# Mutating a minibinder against Electrophorus superoxide dismutase

The target is superoxide dismutase from Electrophorus, or possibly one domain of it.

Target sequence: MMEASREDEEQLERPGTLTETEIATIQHTWAKVYGRKEDVGVAVLIRLFTSFPLAKQYFSQFRHMQDPGEMRASVQLRQHALRVMNALHTLVENAHDAEKTAAVLRTVAKSHALRHRVEPTYFRILAGVIQEVLGEAFPEAFDAEAQGAWSKLLGVVYWHITKVYGEISWSKHTSSFYWPVPH

Starting binder sequence: DNSARLMAARFYQVFFNPDDDDPELKKVFDEIEKSASKSGEENEKKLEKLLDEFFELIEERLKQ

All structures and binding effects described here were predicted by computation, and none were measured.

## V14Y

V14Y, in the binder's first helix, was predicted to be severely damaging relative to the baseline, the best design so far, which here was the starting sequence. Valine had rested against target V84 and formed a backbone hydrogen bond with H80. With tyrosine, the binder could not be placed reliably, so the new contacts were unknown. The large ring may have been too bulky for a spot that suited valine.

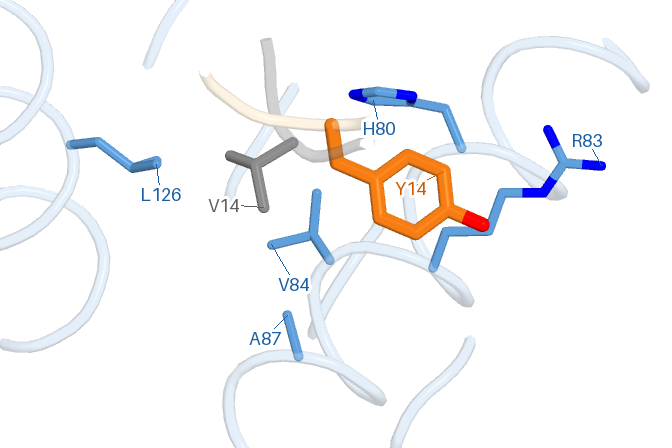
V14Y near target H80, R83 and V84, with the old side chain in gray, the new one in orange and target residues in blue. In every panel, a dashed line is a polar contact in that particular model; the text counts only contacts that most of the models share.

## F16N

With F16N, also in the first helix, the modelled interface improved. Phenylalanine had leaned on target H116, whereas asparagine only grazed H112 and H116. Binder N17 gained a hydrogen bond to the backbone of target Y58, and binder R61 no longer lay close to the similarly charged target R115. A small polar residue may have let the binder settle more comfortably beside these histidines. This design became the baseline.

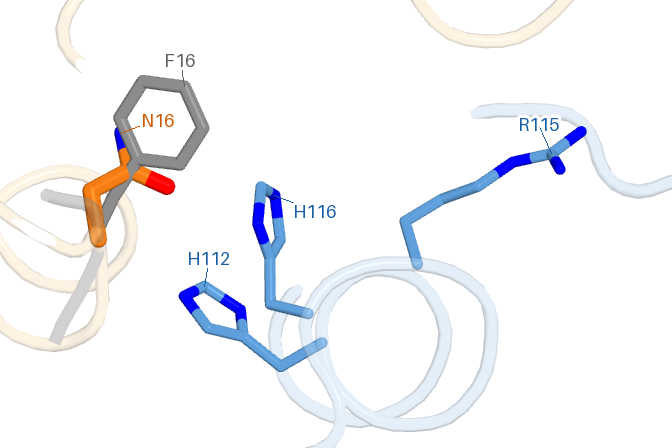
F16N beside target H112, R115 and H116.

## R10Q

The first-helix mutation R10Q came out behind in the prediction. Arginine had lain along target N86, A87 and T90, donating a hydrogen bond to the N86 backbone. Glutamine kept the A87 contact and hydrogen-bonded to T90 instead, while the binder shifted and its V14 lost touch with target R83 and V84. The shorter side chain probably could not hold the helix in the same place. R10 stayed.

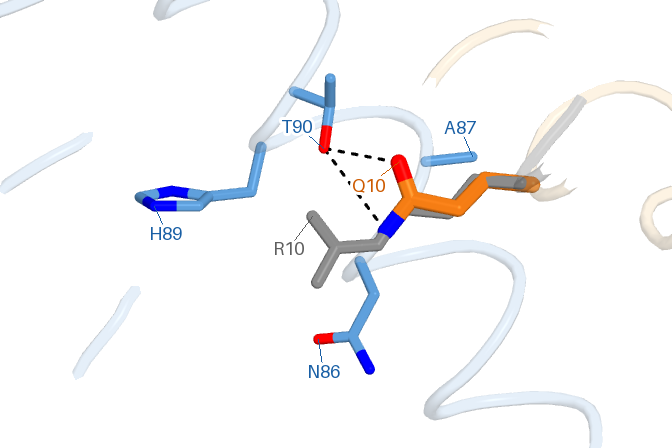
R10Q with target N86, A87, H89 and T90.

## R10K

R10K was predicted to diminish binding sharply. Lysine preserved the positive charge, but it merely brushed target N86, A87 and T90 and lacked the backbone hydrogen bond. Charge alone therefore seemed insufficient. Arginine ends in a flat guanidinium group with several hydrogen-bond donors, a geometry that lysine's amine cannot reproduce. The baseline was kept.

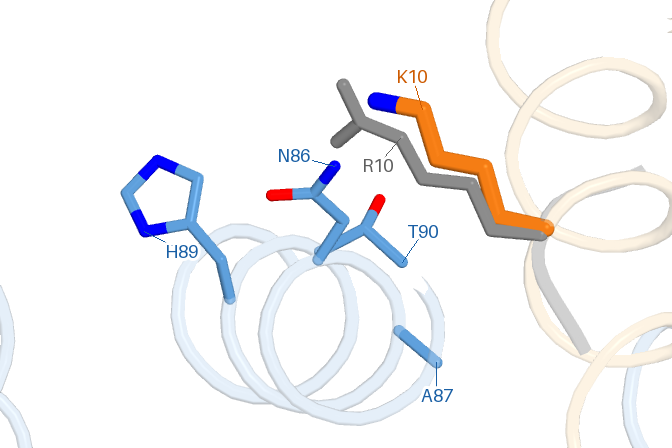
R10K with target N86, A87, H89 and T90.

## F55L and I58V

Introduced together in the binder's third helix, F55L and I58V were predicted to be advantageous. Both original residues had touched target W179, and neither smaller replacement kept a consistent target contact. At the other end of the chain, binder S3 gained a hydrogen bond to target N94. Trimming the side chains may have eased the overall fit, but the contacts offered no clear explanation, and neither mutation could be credited alone. Both entered the baseline.

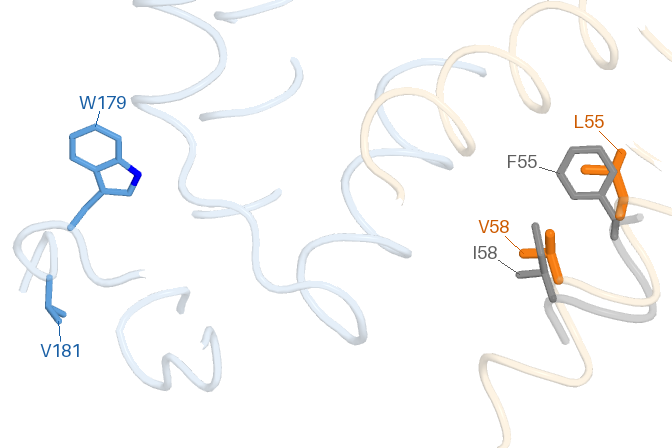
F55L and I58V near target W179 and V181.

## F11L

The modelled interaction got weaker with F11L, in the first helix. Phenylalanine had nestled among target A87, L91, L105 and V108, a hydrophobic patch on the target's helices. Leucine lost the L105 contact, the binder moved, and its R10 lost the hydrogen bond to the target N86 backbone. Although leucine is also hydrophobic, it apparently filled this space less well than the ring. F11 was retained.

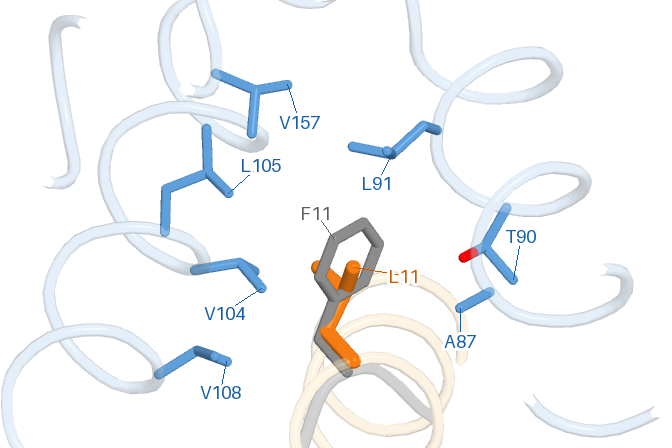
F11L among target A87, L91, L105 and V108.

## R10M

R10M was predicted to be damaging. Methionine lay against target N86, A87 and T90 just as arginine had, but its side chain could not donate the hydrogen bond to the N86 backbone. A salt bridge between binder D21 and target R83 also disappeared. Glutamine, lysine and methionine had all lost the N86 bond, suggesting that this position needed arginine's polar tip as well as its length. The baseline did not change.

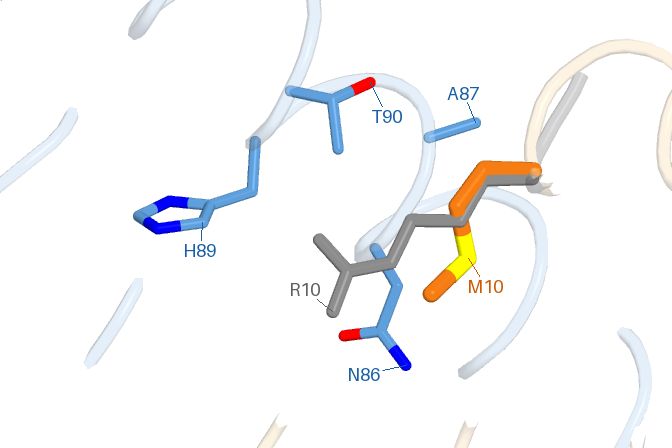
R10M with target N86, A87, H89 and T90.

## L6Y

L6Y, near the start of the first helix, came out far behind in the prediction. Leucine had sat against target T90, but the tyrosine design yielded no trustworthy binding arrangement. A longer, rigid ring might have crowded the target helix, though there were no dependable contacts to confirm this. Leucine remained.

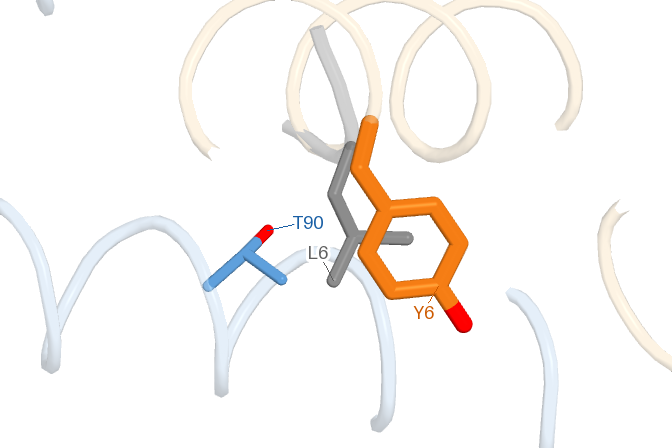
L6Y next to target T90.

## Q13Y

Q13Y, another first-helix mutation, was predicted to boost binding. Glutamine had hardly reached target H80 and R83, whereas tyrosine lay against R83. An aromatic face can pair favorably with arginine's flat, charged end, which may explain the gain. Binder N16 also formed hydrogen bonds to target S111 and H112, although the links from binder N17 to target Y58 and from binder D21 to target R83 were lost. Y13 joined the baseline.

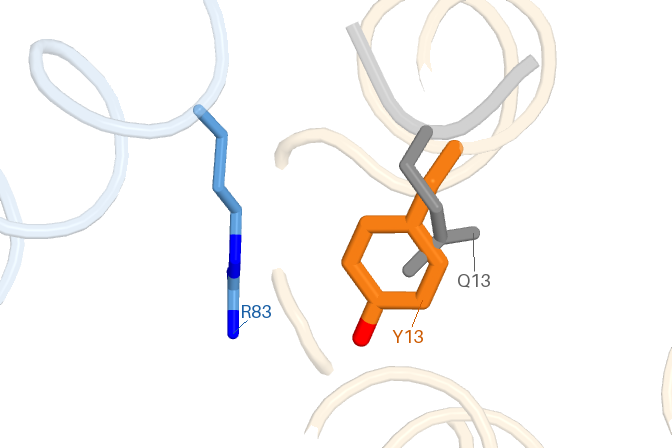
Q13Y next to target R83.

## L62Y

In the third helix, L62Y was predicted to be tolerated, with essentially no change. Leucine had touched target S111. Tyrosine kept that contact, reached L114 and R115, and hydrogen-bonded to the S111 backbone. The extra contacts brought no evident benefit, perhaps because burying a polar group costs some of the energy that its hydrogen bond returns. The mutation was not adopted.

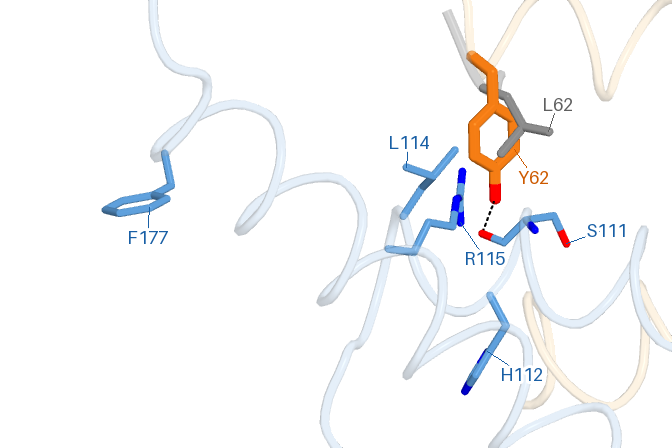
L62Y with target S111, L114 and R115.

## F11H

The modelled interface deteriorated badly with F11H. Histidine still touched target A87 and V108 and added a hydrogen bond to the A87 backbone, but it lost phenylalanine's contacts with L91 and L105. Binder N16 also lost its hydrogen bond to target S111. A smaller, polar ring was probably a poor match for such nonpolar surroundings, even with a bonding partner available. The baseline kept F11.

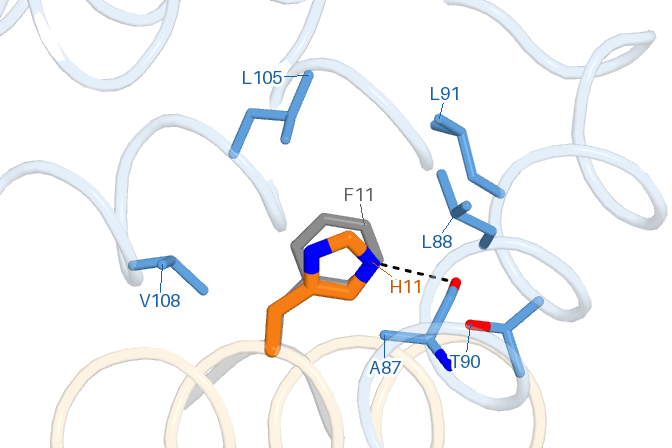
F11H among target A87, L91, L105 and V108.

## K26E

K26E, in the binder's second helix, came out behind in the prediction. Lysine had been close to the like charge of target R83, and glutamate turned that pairing into a salt bridge. However, binder P18 lost its backbone hydrogen bond to target Q61, binder D19 left target F59, and binder N16 lost its bond to target S111. These losses may have outweighed the local attraction. K26 stayed in place.

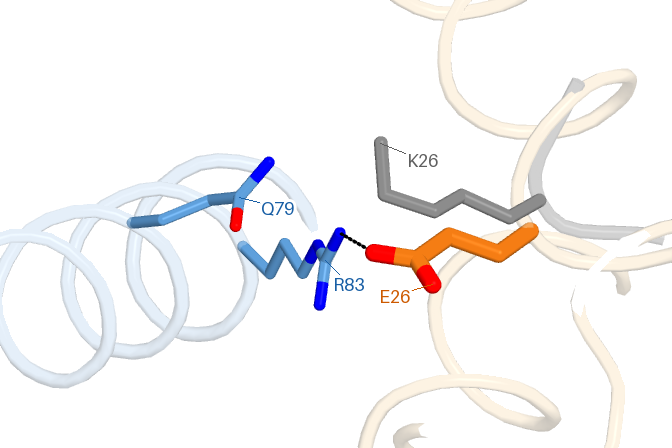
K26E near target Q79 and R83.

## F11Y and L62V

Combining F11Y in the first helix with L62V in the third made the modelled interaction much weaker. Tyrosine kept contact with target A87, L105 and V108 but lost L91, while valine exchanged target S111 for L114 and F177. A hydroxyl in the hydrophobic patch was a plausible cause, in keeping with the histidine result, but the effects of the two mutations could not be separated. Neither was carried forward.

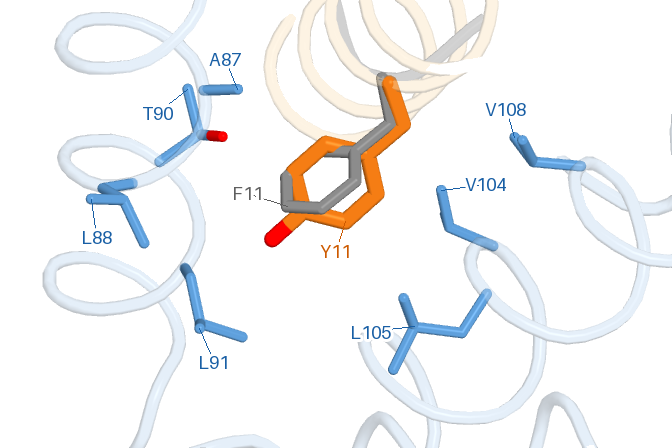
F11Y among target A87, L91, L105 and V108.

## F29M

F29M, in the second helix, came out about level in the prediction. Phenylalanine had touched target R83, while methionine made no lasting target contact. That ring seemed dispensable, possibly because binder Y13 already provided an aromatic partner for the same arginine. With nothing gained, the baseline stood.

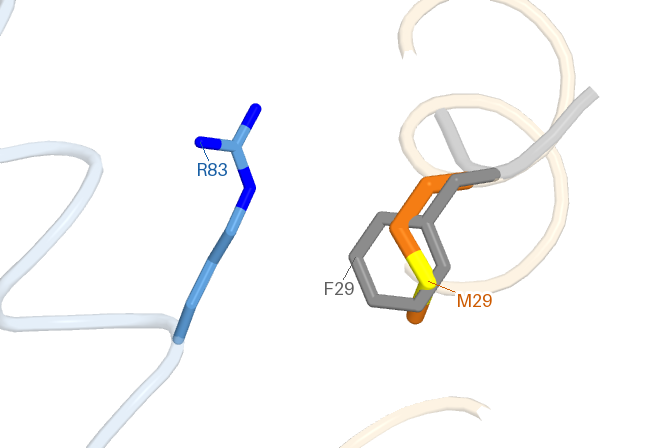
F29M near target R83.

## A4I

The modelled interaction was about as strong with A4I, at the beginning of the first helix. Alanine had touched target K100, and the larger isoleucine reached N94 and V104 as well. Meanwhile, binder M7 lost contact with target N94, and binder N16 lost its hydrogen bond to target H112. There appeared to be room for more bulk, but gains and losses may have cancelled. A4 was kept.

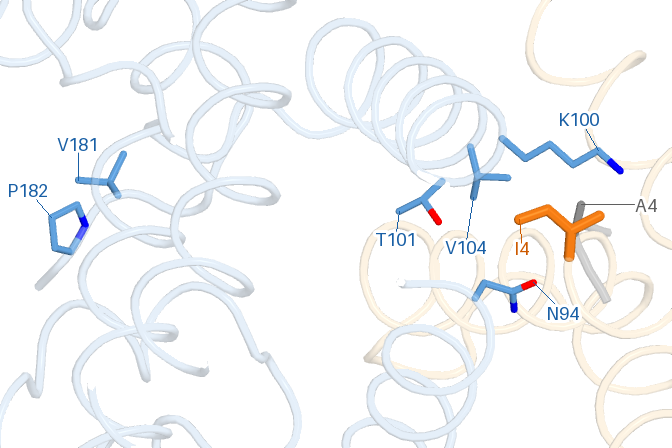
A4I with target N94, K100 and V104.

## F11I

F11I was predicted to diminish binding. Isoleucine touched only target V108, giving up A87, L91 and L105, and binder M7 also lost contact with target L105. Like leucine, this branched side chain supplied hydrophobicity without phenylalanine's reach. Both were less damaging in the prediction than histidine, suggesting that size and nonpolar character each mattered. The baseline again kept F11.

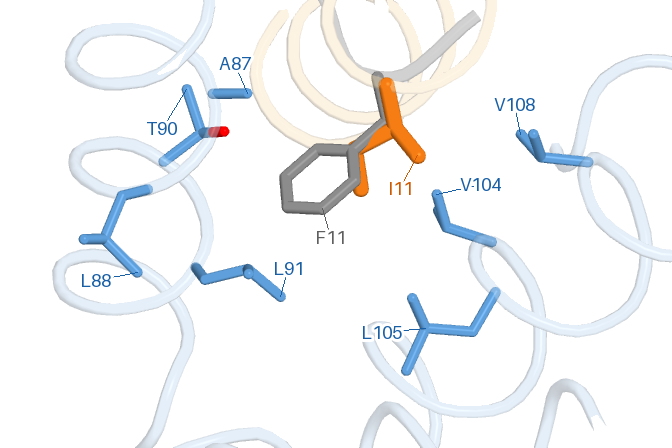
F11I among target A87, L91, L105 and V108.

## L55R

L55R, in the third helix, was predicted to be tolerated, leaving the modelled interface about as good as before. Neither leucine nor arginine made a persistent target contact, which probably explained why such a different side chain had so little effect. The baseline retained L55.

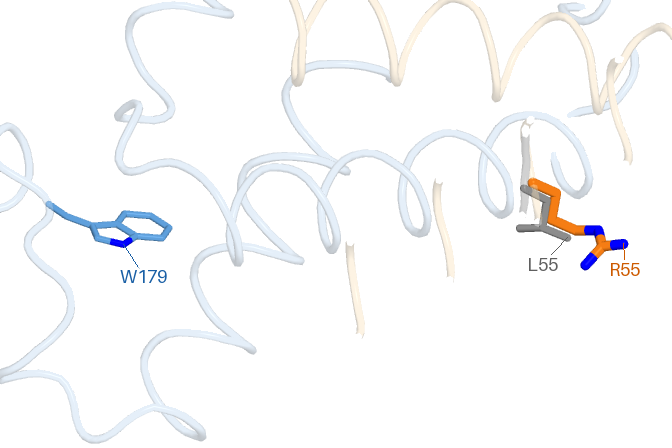
L55R near target W179.

## The best design and what this target favors

The best design carried Q13Y, F16N, F55L and I58V. It came out far ahead of the starting binder in the prediction, and its interface was modelled with confidence.

Final binder sequence: DNSARLMAARFYYVFNNPDDDDPELKKVFDEIEKSASKSGEENEKKLEKLLDEFLELVEERLKQ

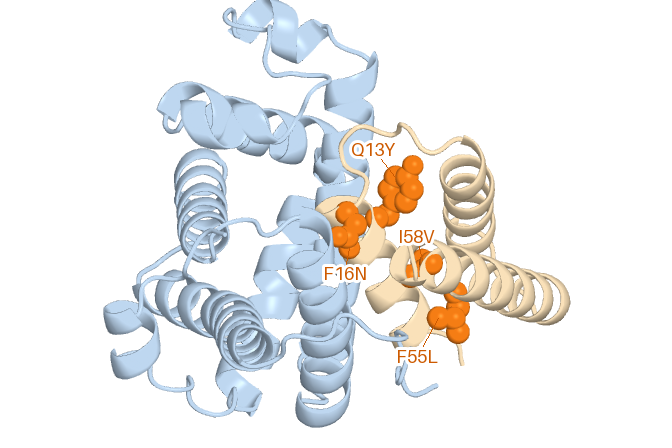
The whole final complex, with the target in pale blue, the binder in pale orange and side chains that differ from the start as orange spheres.

The predictions favor an interface carried by the binder's first helix. Position 11 prefers phenylalanine, whose nonpolar ring spans target A87, L91, L105 and V108, with binder M7 covering neighboring hydrophobic surface. Position 10 prefers arginine, which lies along the target helix and bonds to the N86 backbone. Leucine at 6 and valine at 14 fit against target T90 and V84, respectively. Tyrosine at 13 suits target R83, and a small polar asparagine at 16 suits target S111 and H112.

Beyond this helix, binder P18 and D19 meet the target's F59–Q61 loop, and binder D20 and D30 form salt bridges with target R83, although these positions were not mutated. The predictions favor the smaller L55 and V58 as a pair, and they allow some latitude at binder positions 4, 29, 55 and 62.

The predictions argue against tyrosine at 6 or 14, smaller or more polar residues at 11, and glutamine, lysine or methionine at 10. They also disfavor glutamate at 26 despite its salt bridge, so a new contact is best judged together with what the rest of the modelled interface gives up.